A tyrosine on a helix of the UPF0342 protein HMPREF9707_00361, from Falseniella ignava, was the landmark of the site studied here, a helical surface that mixed aromatic, aliphatic and polar side chains. The binder was a nanobody (VHH) of 123 residues.

Target sequence: MSDTNIYDTANQLEREIRESSQYNALKEAFERIQANETSKKLFEEFSELNVKLQSQQVSGQEMEEADLEKIQALTEQVGLDELISDLILKEQQMSYLINDLNRVITQPLSDLYHK

Starting nanobody: QVQLQESGGGLVQAGGSLRLTCALSERVSSNYYLGWFRQPPGKEREFVASLIESLGIIHYTDSVKGRFTISRDNAENTLYLQMNSLKTEDTAVYYCAARDFALFKILDAEFYWGQGTQVTVSS

In silico complex, binder last:
Amino acid sequence: MSDTNIYDTANQLEREIRESSQYNALKEAFERIQANETSKKLFEEFSELNVKLQSQQVSGQEMEEADLEKIQALTEQVGLDELISDLILKEQQMSYLINDLNRVITQPLSDLYHK
Amino acid sequence: QVQLQESGGGLVQAGGSLRLTCALSERVSSNYYLGWFRQPPGKEREFVASLIESLGIIHYTDSVKGRFTISRDNAENTLYLQMNSLKTEDTAVYYCAARDFALFKILDAEFYWGQGTQVTVSS
Repeated sequence: MSDTNIYDTANQLEREIRESSQYNALKEAFERIQANETSKKLFEEFSELNVKLQSQQVSGQEMEEADLEKIQALTEQVGLDELISDLILKEQQMSYLINDLNRVITQPLSDLYHK
Repeated sequence: QVQLQESGGGLVQAGGSLRLTCALSERVSSNYYLGWFRQPPGKEREFVASLIESLGIIHYTDSVKGRFTISRDNAENTLYLQMNSLKTEDTAVYYCAARDFALFKILDAEFYWGQGTQVTVSS
């Protein structure tokens, strides 16, 4: 164990992320989708097919024509769904927070390589 | 790796307009998150607008709705921000950003940032 103070600080950061407006907005967006049967079903189908296609891309497997047609149709429906569109925005905002935090955490390493 | 270069900033009177341009070093897919952020003096960088062409999703922060328009020219590999009815509160360094697309994989995507362009709105 190299330094327990660093891990105490990391645990405090995790708690502050859970209390952040970005995290809570994202959580609420998920909850609204789960409470709407139409949006929930669409979100689940889109997410599952995306995971499948991405797995195939990484492993070099061929994608089925029917799946490509289905993802195109689901993508259009996702773009029109207000709850899923809001989730995507909240994901983007959370992603920016995580990116900024990572930049701060890695600054000491950046200082060594960019002098 | 995508490189981004902003231009079009400058000094403008309140009520005026500016068009910011972000040149991308290569064509990116319609699935990329493309966006504009700004850093007002003494404040943290904040979200302004974003575009995901493949989903048909455009979003604006509340303070710029109806005044700013984000758009993309795929043939020119260019992202735009049309800023109308500018207010002194819009004074900031404006950054374009691109995120390698991985919907629902919030931790996997890298962000690419431009160097920024100064916009100053005088009363």

All structures and effects described here came from computation, and none from experiment. Residues were numbered sequentially along each chain, without an antibody scheme. Each mutant was made from the best design so far and compared with it.

The first mutant carried H59M in CDR2, where the histidine had rested against the target's Leu89. With this change, the predicted affinity of the binder for the target fell. The mutant could not be placed reliably, so its contacts were unknown, but a flexible methionine may have been a poor substitute for a flat, polar ring.

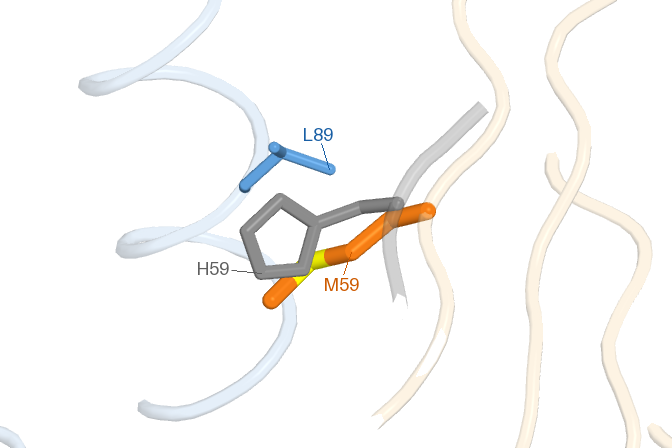
H59M, with the old side chain in gray, the new one in orange and the target's Leu89 in blue. Dashes in these pictures mark polar contacts in a single prediction; only those that persist from model to model count as bonds in the text.

S50W, K105Q and L107F were made together. Ser50 in CDR2 had hydrogen-bonded to the target's Gln92, while in CDR3 Lys105 had bonded to target Gln54 and Leu107 had grazed target Ile98. The model pointed to impaired binding. No dependable pose emerged, and although the added bulk may have crowded the interface, no single change could be blamed.

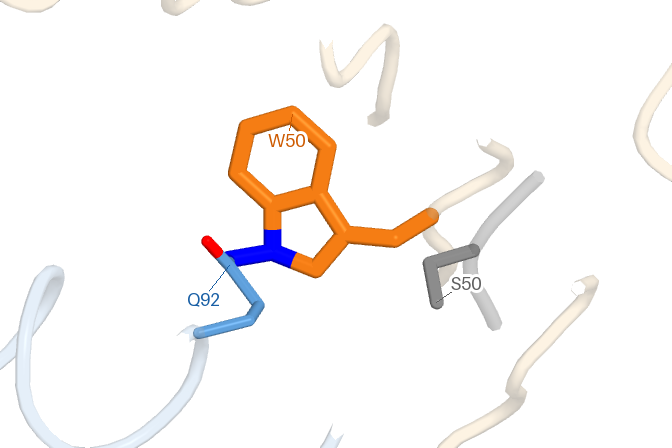
S50W beside the target's Gln92.

F111I replaced a CDR3 ring that had lain against the target's Ser95, Tyr96 and Asn99. This mutant showed reduced binding in the prediction. Its position on the target was uncertain; a smaller, branched side chain probably could not cover that stretch of helix as a ring did.

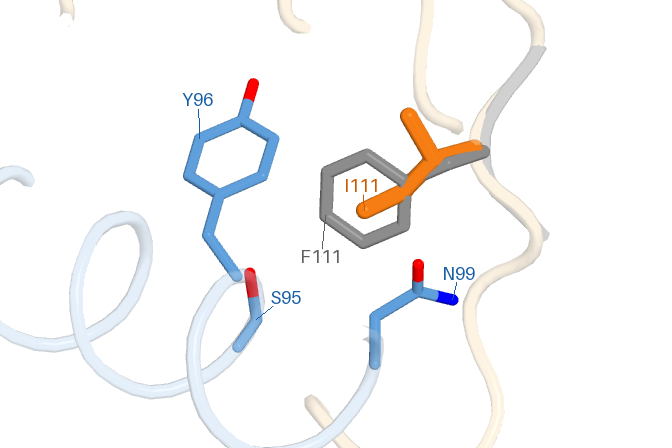
F111I with the target's Ser95, Tyr96 and Asn99.

L55N altered a CDR2 leucine that had touched the target's Thr75 and Val78. With asparagine there, predicted affinity dropped sharply. The complex had no trustworthy arrangement, plausibly because a polar amide gave up water and gained little in return on a largely nonpolar patch.

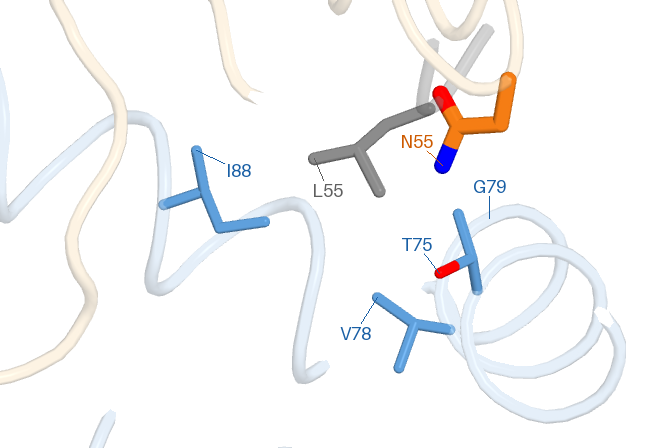
L55N with the target's Thr75, Val78, Gly79 and Ile88.

L103I exchanged a CDR3 leucine, in contact with the target's Phe46 and Ile88, for its isomer. Modelled binding was essentially unaltered, and the change was not kept. Isoleucine still met Phe46 but no longer reached Ile88, which suggested that the position tolerated some variation in hydrophobic shape.

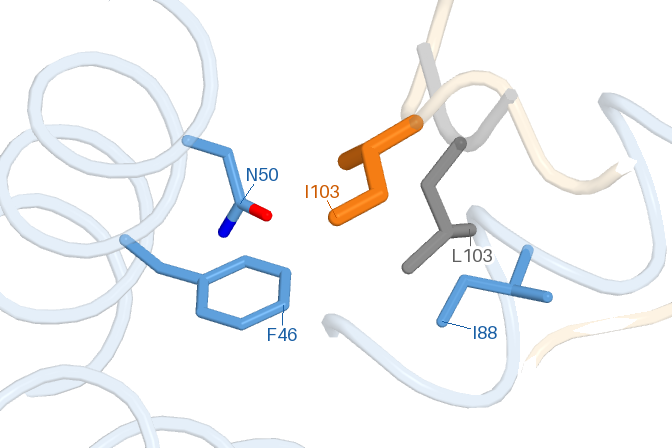
L103I with the target's Phe46, Asn50 and Ile88.

The next mutant combined Y33S, K105M and F111Y. On the target, Ile88 and Gln92 had been touched by Tyr33 of CDR1, Gln54 by Lys105, and Ser95, Tyr96 and Asn99 by Phe111. The mutant showed about the same predicted binding and was set aside.

Ser33 hydrogen-bonded to Gln92, Met105 only brushed Gln54, and Tyr111 kept the ring's packing while bonding to the side chain and backbone of Ser95. Elsewhere, binder Arg45 formed a salt bridge with target Asp100, binder Ala97 met target Tyr96, and binder Leu103 left target Ile88. Gains and losses may have cancelled.

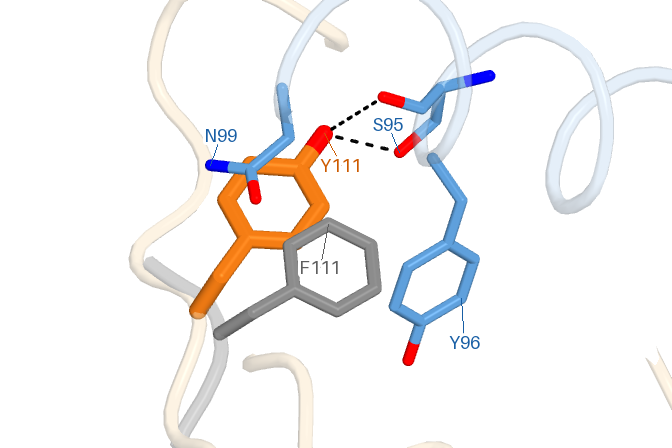
F111Y with the target's Ser95, Tyr96 and Asn99.

I106L moved the branch point of a CDR3 side chain that had sat against the target's Glu91, Met94 and Ser95. With leucine, computed affinity stayed about where it was, and the change was dropped. The same target residues remained in contact, so either isomer appeared to fit.

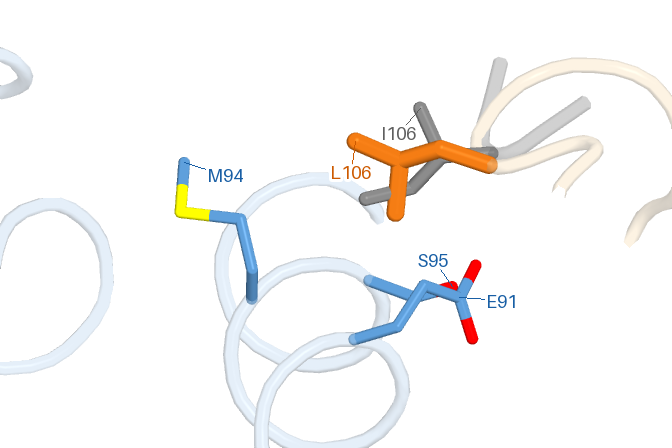
I106L with the target's Glu91, Met94 and Ser95.

L55S returned to the leucine beside the target's Thr75 and Val78. The prediction was severely impaired binding. No reliable pose was found. As with asparagine, the likely cause was the loss of nonpolar surface, here with a loss of reach as well.

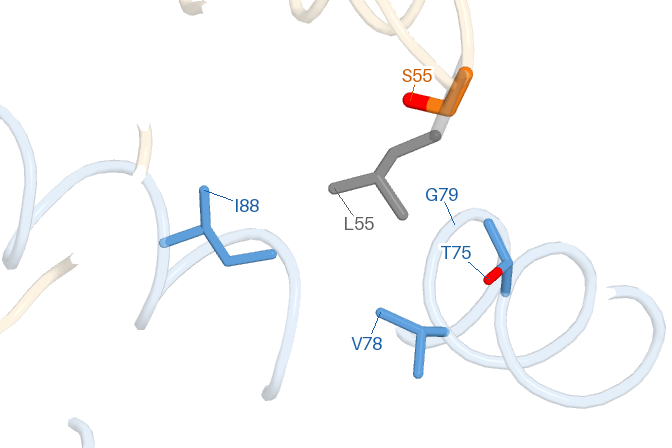
L55S, laid onto the earlier design's pose, with the target's Thr75, Val78, Gly79 and Ile88.

K105R kept the positive charge of the lysine that had hydrogen-bonded to the target's Gln54. The mutant showed practically unchanged binding in the model and was not carried forward. Arginine made only glancing contact with Gln54, which implied that the original bond contributed little, as is common for polar contacts open to water.

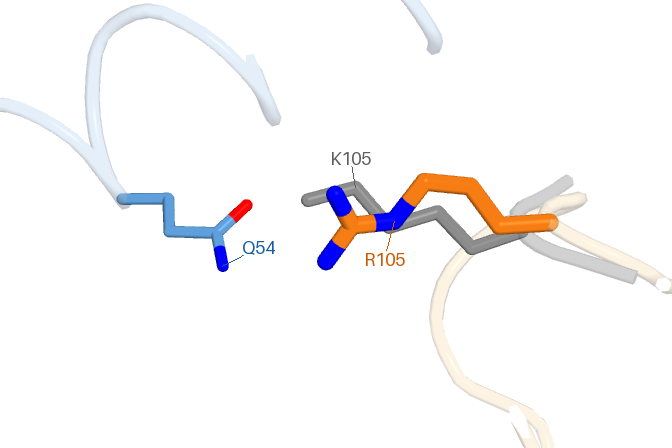
K105R beside the target's Gln54.

H59V put valine in place of the histidine next to the target's Leu89. With this change, expected affinity fell steeply. The binder's placement was too uncertain to interpret. Valine was shorter than methionine and likewise lacked the ring and its polar atoms, which could explain the larger loss.

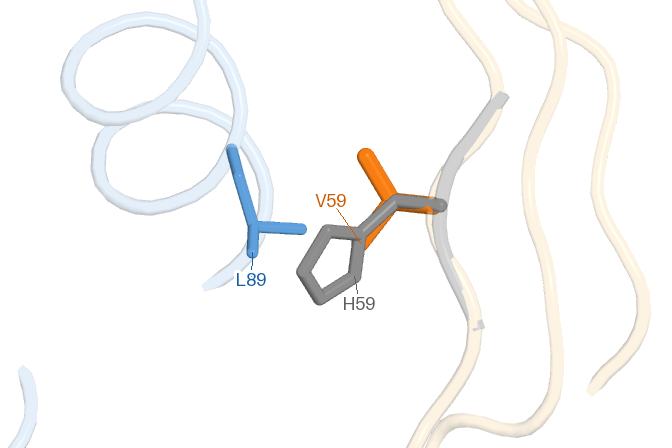
H59V, laid onto the earlier design's pose, with the target's Leu89.

L55Y, still on the starting design, replaced the leucine that had contacted the target's Thr75 and Val78. The model indicated improved binding, and this mutant became the best design so far. Tyr55 kept both contacts and extended to target Phe46 and Ile88. Ile88 also gained contact with binder Ile57 and lost it with binder Leu103. Taken with asparagine and serine, the result suggested that this patch rewarded a large side chain with a broad nonpolar face.

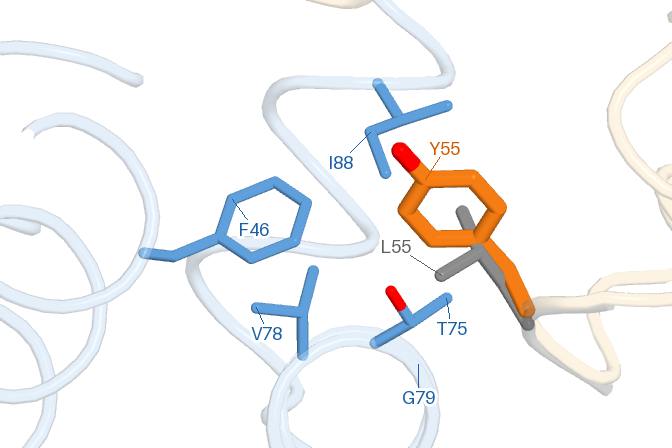
L55Y with the target's Phe46, Thr75, Val78, Gly79 and Ile88.

F111W was added to that design, at the phenylalanine lying along the target's Ser95, Tyr96 and Asn99. The mutant showed improved predicted binding, and the change was kept. Trp111 preserved the packing and added a hydrogen bond to Ser95. The indole probably suited this partly polar surface by offering a wide ring and an NH donor together. Tyrosine had also bonded to Ser95, but its companion changes had left its own effect unknown.

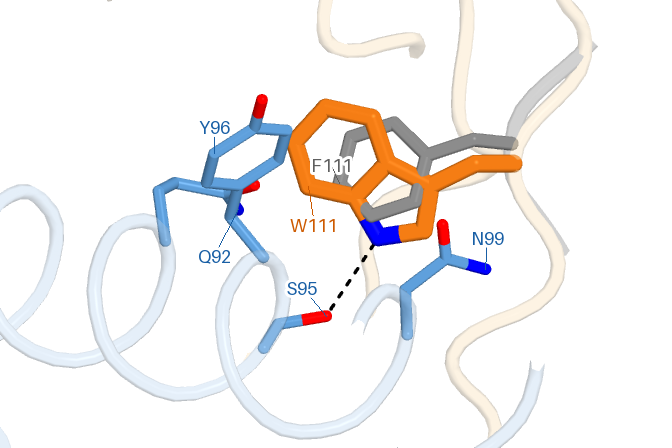
F111W with the target's Gln92, Ser95, Tyr96 and Asn99.

R99F, F104M and I106R were then combined in CDR3. In the best design so far, binder Arg99 had formed a salt bridge with target Glu91 and hydrogen bonds with Gln92 and Ser95. Phe104 had touched target Phe43 and Ser47, and Ile106 target Glu91 and Met94. With these changes, predicted affinity fell a long way.

The pose shifted: Phe99 found no lasting partner, Met104 lay against target Phe30, Arg106 skimmed target Gln54, and binder Arg45 lost its backbone hydrogen bond with target Tyr96. Removing the polar network of Arg99 was a plausible cause, though that change was never tested alone.

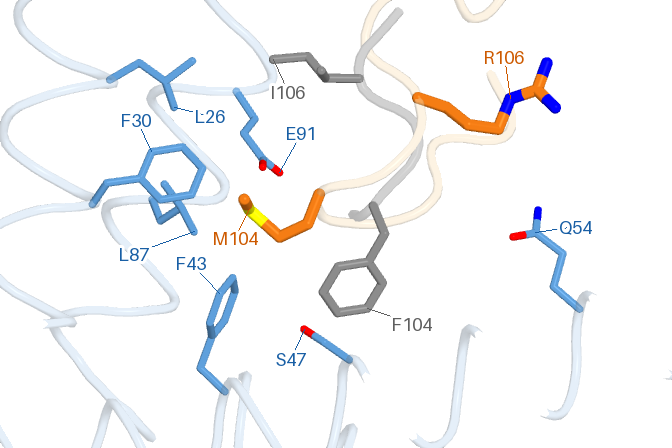
F104M and I106R with target residues including Phe30, Phe43, Ser47, Gln54 and Glu91.

Another mutant joined Y33F, S50M and L103F. At this stage Tyr33 had touched the target's Gln92, Ser50 had lacked a consistent partner, and Leu103 had met target Phe43 and Phe46. Computed binding improved, and all three changes were carried forward.

Phe33 stayed on Gln92, Met50 reached target Leu89 and Gln92, and Phe103 added target Ile84, Leu87 and Ile88 to the leucine's contacts. Binder Phe47 gained contact with Leu89 and binder His59 hydrogen-bonded to target Ser85, while binder Arg45 lost a hydrogen bond to target Tyr96. Fuller hydrophobic packing was the likely benefit, but the credit could not be divided.

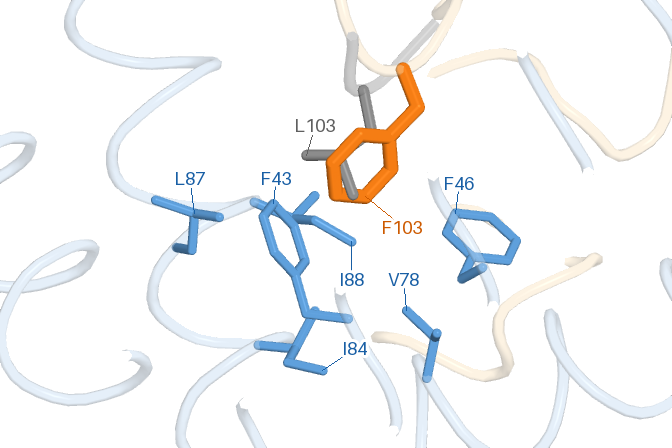
L103F with the target's Phe43, Phe46, Val78, Ile84, Leu87 and Ile88.

L107V shortened a CDR3 leucine that by then leaned on the target's Ile98. The mutant showed much the same modelled binding, so leucine stayed. Valine made no persistent contact with the target, which suggested that this position bore little of the load.

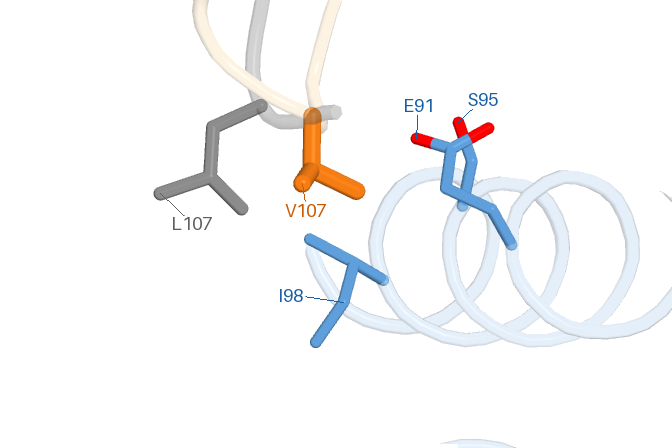
L107V with the target's Glu91, Ser95 and Ile98.

F104Y added a hydroxyl to the CDR3 ring that had been touching the target's Phe46, Ser47 and Asn50. With tyrosine, predicted affinity fell markedly. Tyr104 hydrogen-bonded to Ser47 and lay against it and target Val51, having left Phe46 and Asn50, and binder His59 lost its packing against target Ser85. The longer side chain may have been unable to fit without displacing the ring and disturbing the wider interface.

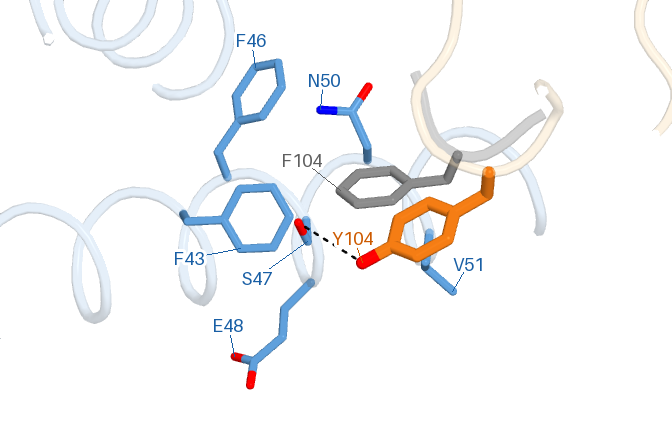
F104Y with target residues including Phe46, Ser47, Asn50 and Val51.

H59Q replaced a histidine that had hydrogen-bonded to the backbone and side chain of the target's Ser85 while resting on Ser85 and Leu89. The model gave impaired binding. Glutamine kept the backbone bond and the Leu89 contact but lost the other Ser85 interactions, and binder Met50 came away from target Gln92. Histidine seemed to combine shape and polarity in a way that methionine, valine and glutamine could not.

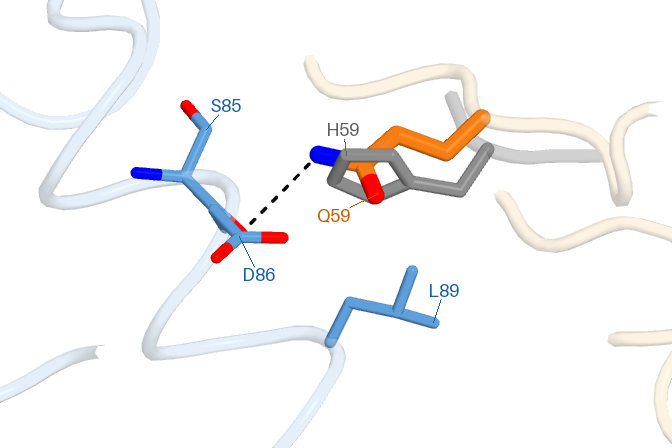
H59Q with the target's Ser85, Asp86 and Leu89.

F104N put an amide in place of the ring that had contacted the target's Phe46, Ser47 and Asn50. The mutant showed improved predicted binding, and the change was kept. Asn104 hydrogen-bonded to Ser47, binder Phe101 and Phe103 gained contact with target Gln92 and Ser47 respectively, and binder Ile106 made a backbone hydrogen bond to target Ser95. Binder Arg99 lost its salt bridge with target Glu91. Because tyrosine had also bonded to Ser47, that bond alone was an unlikely explanation; the smaller side chain may have let CDR3 settle more closely.

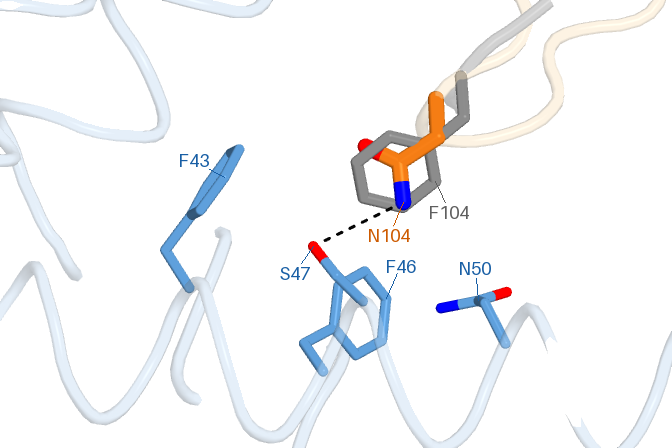
F104N with the target's Phe43, Phe46, Ser47 and Asn50.

That mutant was the best design overall. It carried Y33F, S50M, L55Y, L103F, F104N and F111W, had a confidently modelled interface, and was predicted to bind far better than the starting nanobody.

Final sequence: QVQLQESGGGLVQAGGSLRLTCALSERVSSNYFLGWFRQPPGKEREFVAMLIESYGIIHYTDSVKGRFTISRDNAENTLYLQMNSLKTEDTAVYYCAARDFAFNKILDAEWYWGQGTQVTVSS

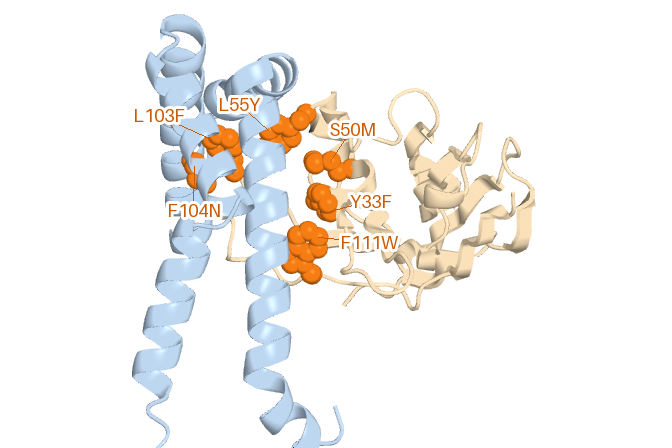
The final complex, with the target in pale blue, the binder in pale orange and the side chains that differ from the start as orange spheres.

Overall, the predictions favored aromatic side chains on the target's hydrophobic surface around Phe46, Val78 and Ile88. The binder supplied these with Tyr55 and with Phe103, the latter supported only in combination with Phe33 and Met50. They also favored tryptophan at binder position 111, against target Ser95, Tyr96 and Asn99, histidine at 59, against target Ser85 and Leu89, and a compact, polar asparagine at 104, beside target Ser47. Binder Arg99 appeared worth retaining for its hydrogen bonds to target Gln92 and Ser95, while positions 105, 106 and 107 accepted conservative changes without gain. The binder changes that the predictions disfavored were small polar residues at 55, isoleucine at 111, tyrosine at 104 and every replacement tried for His59.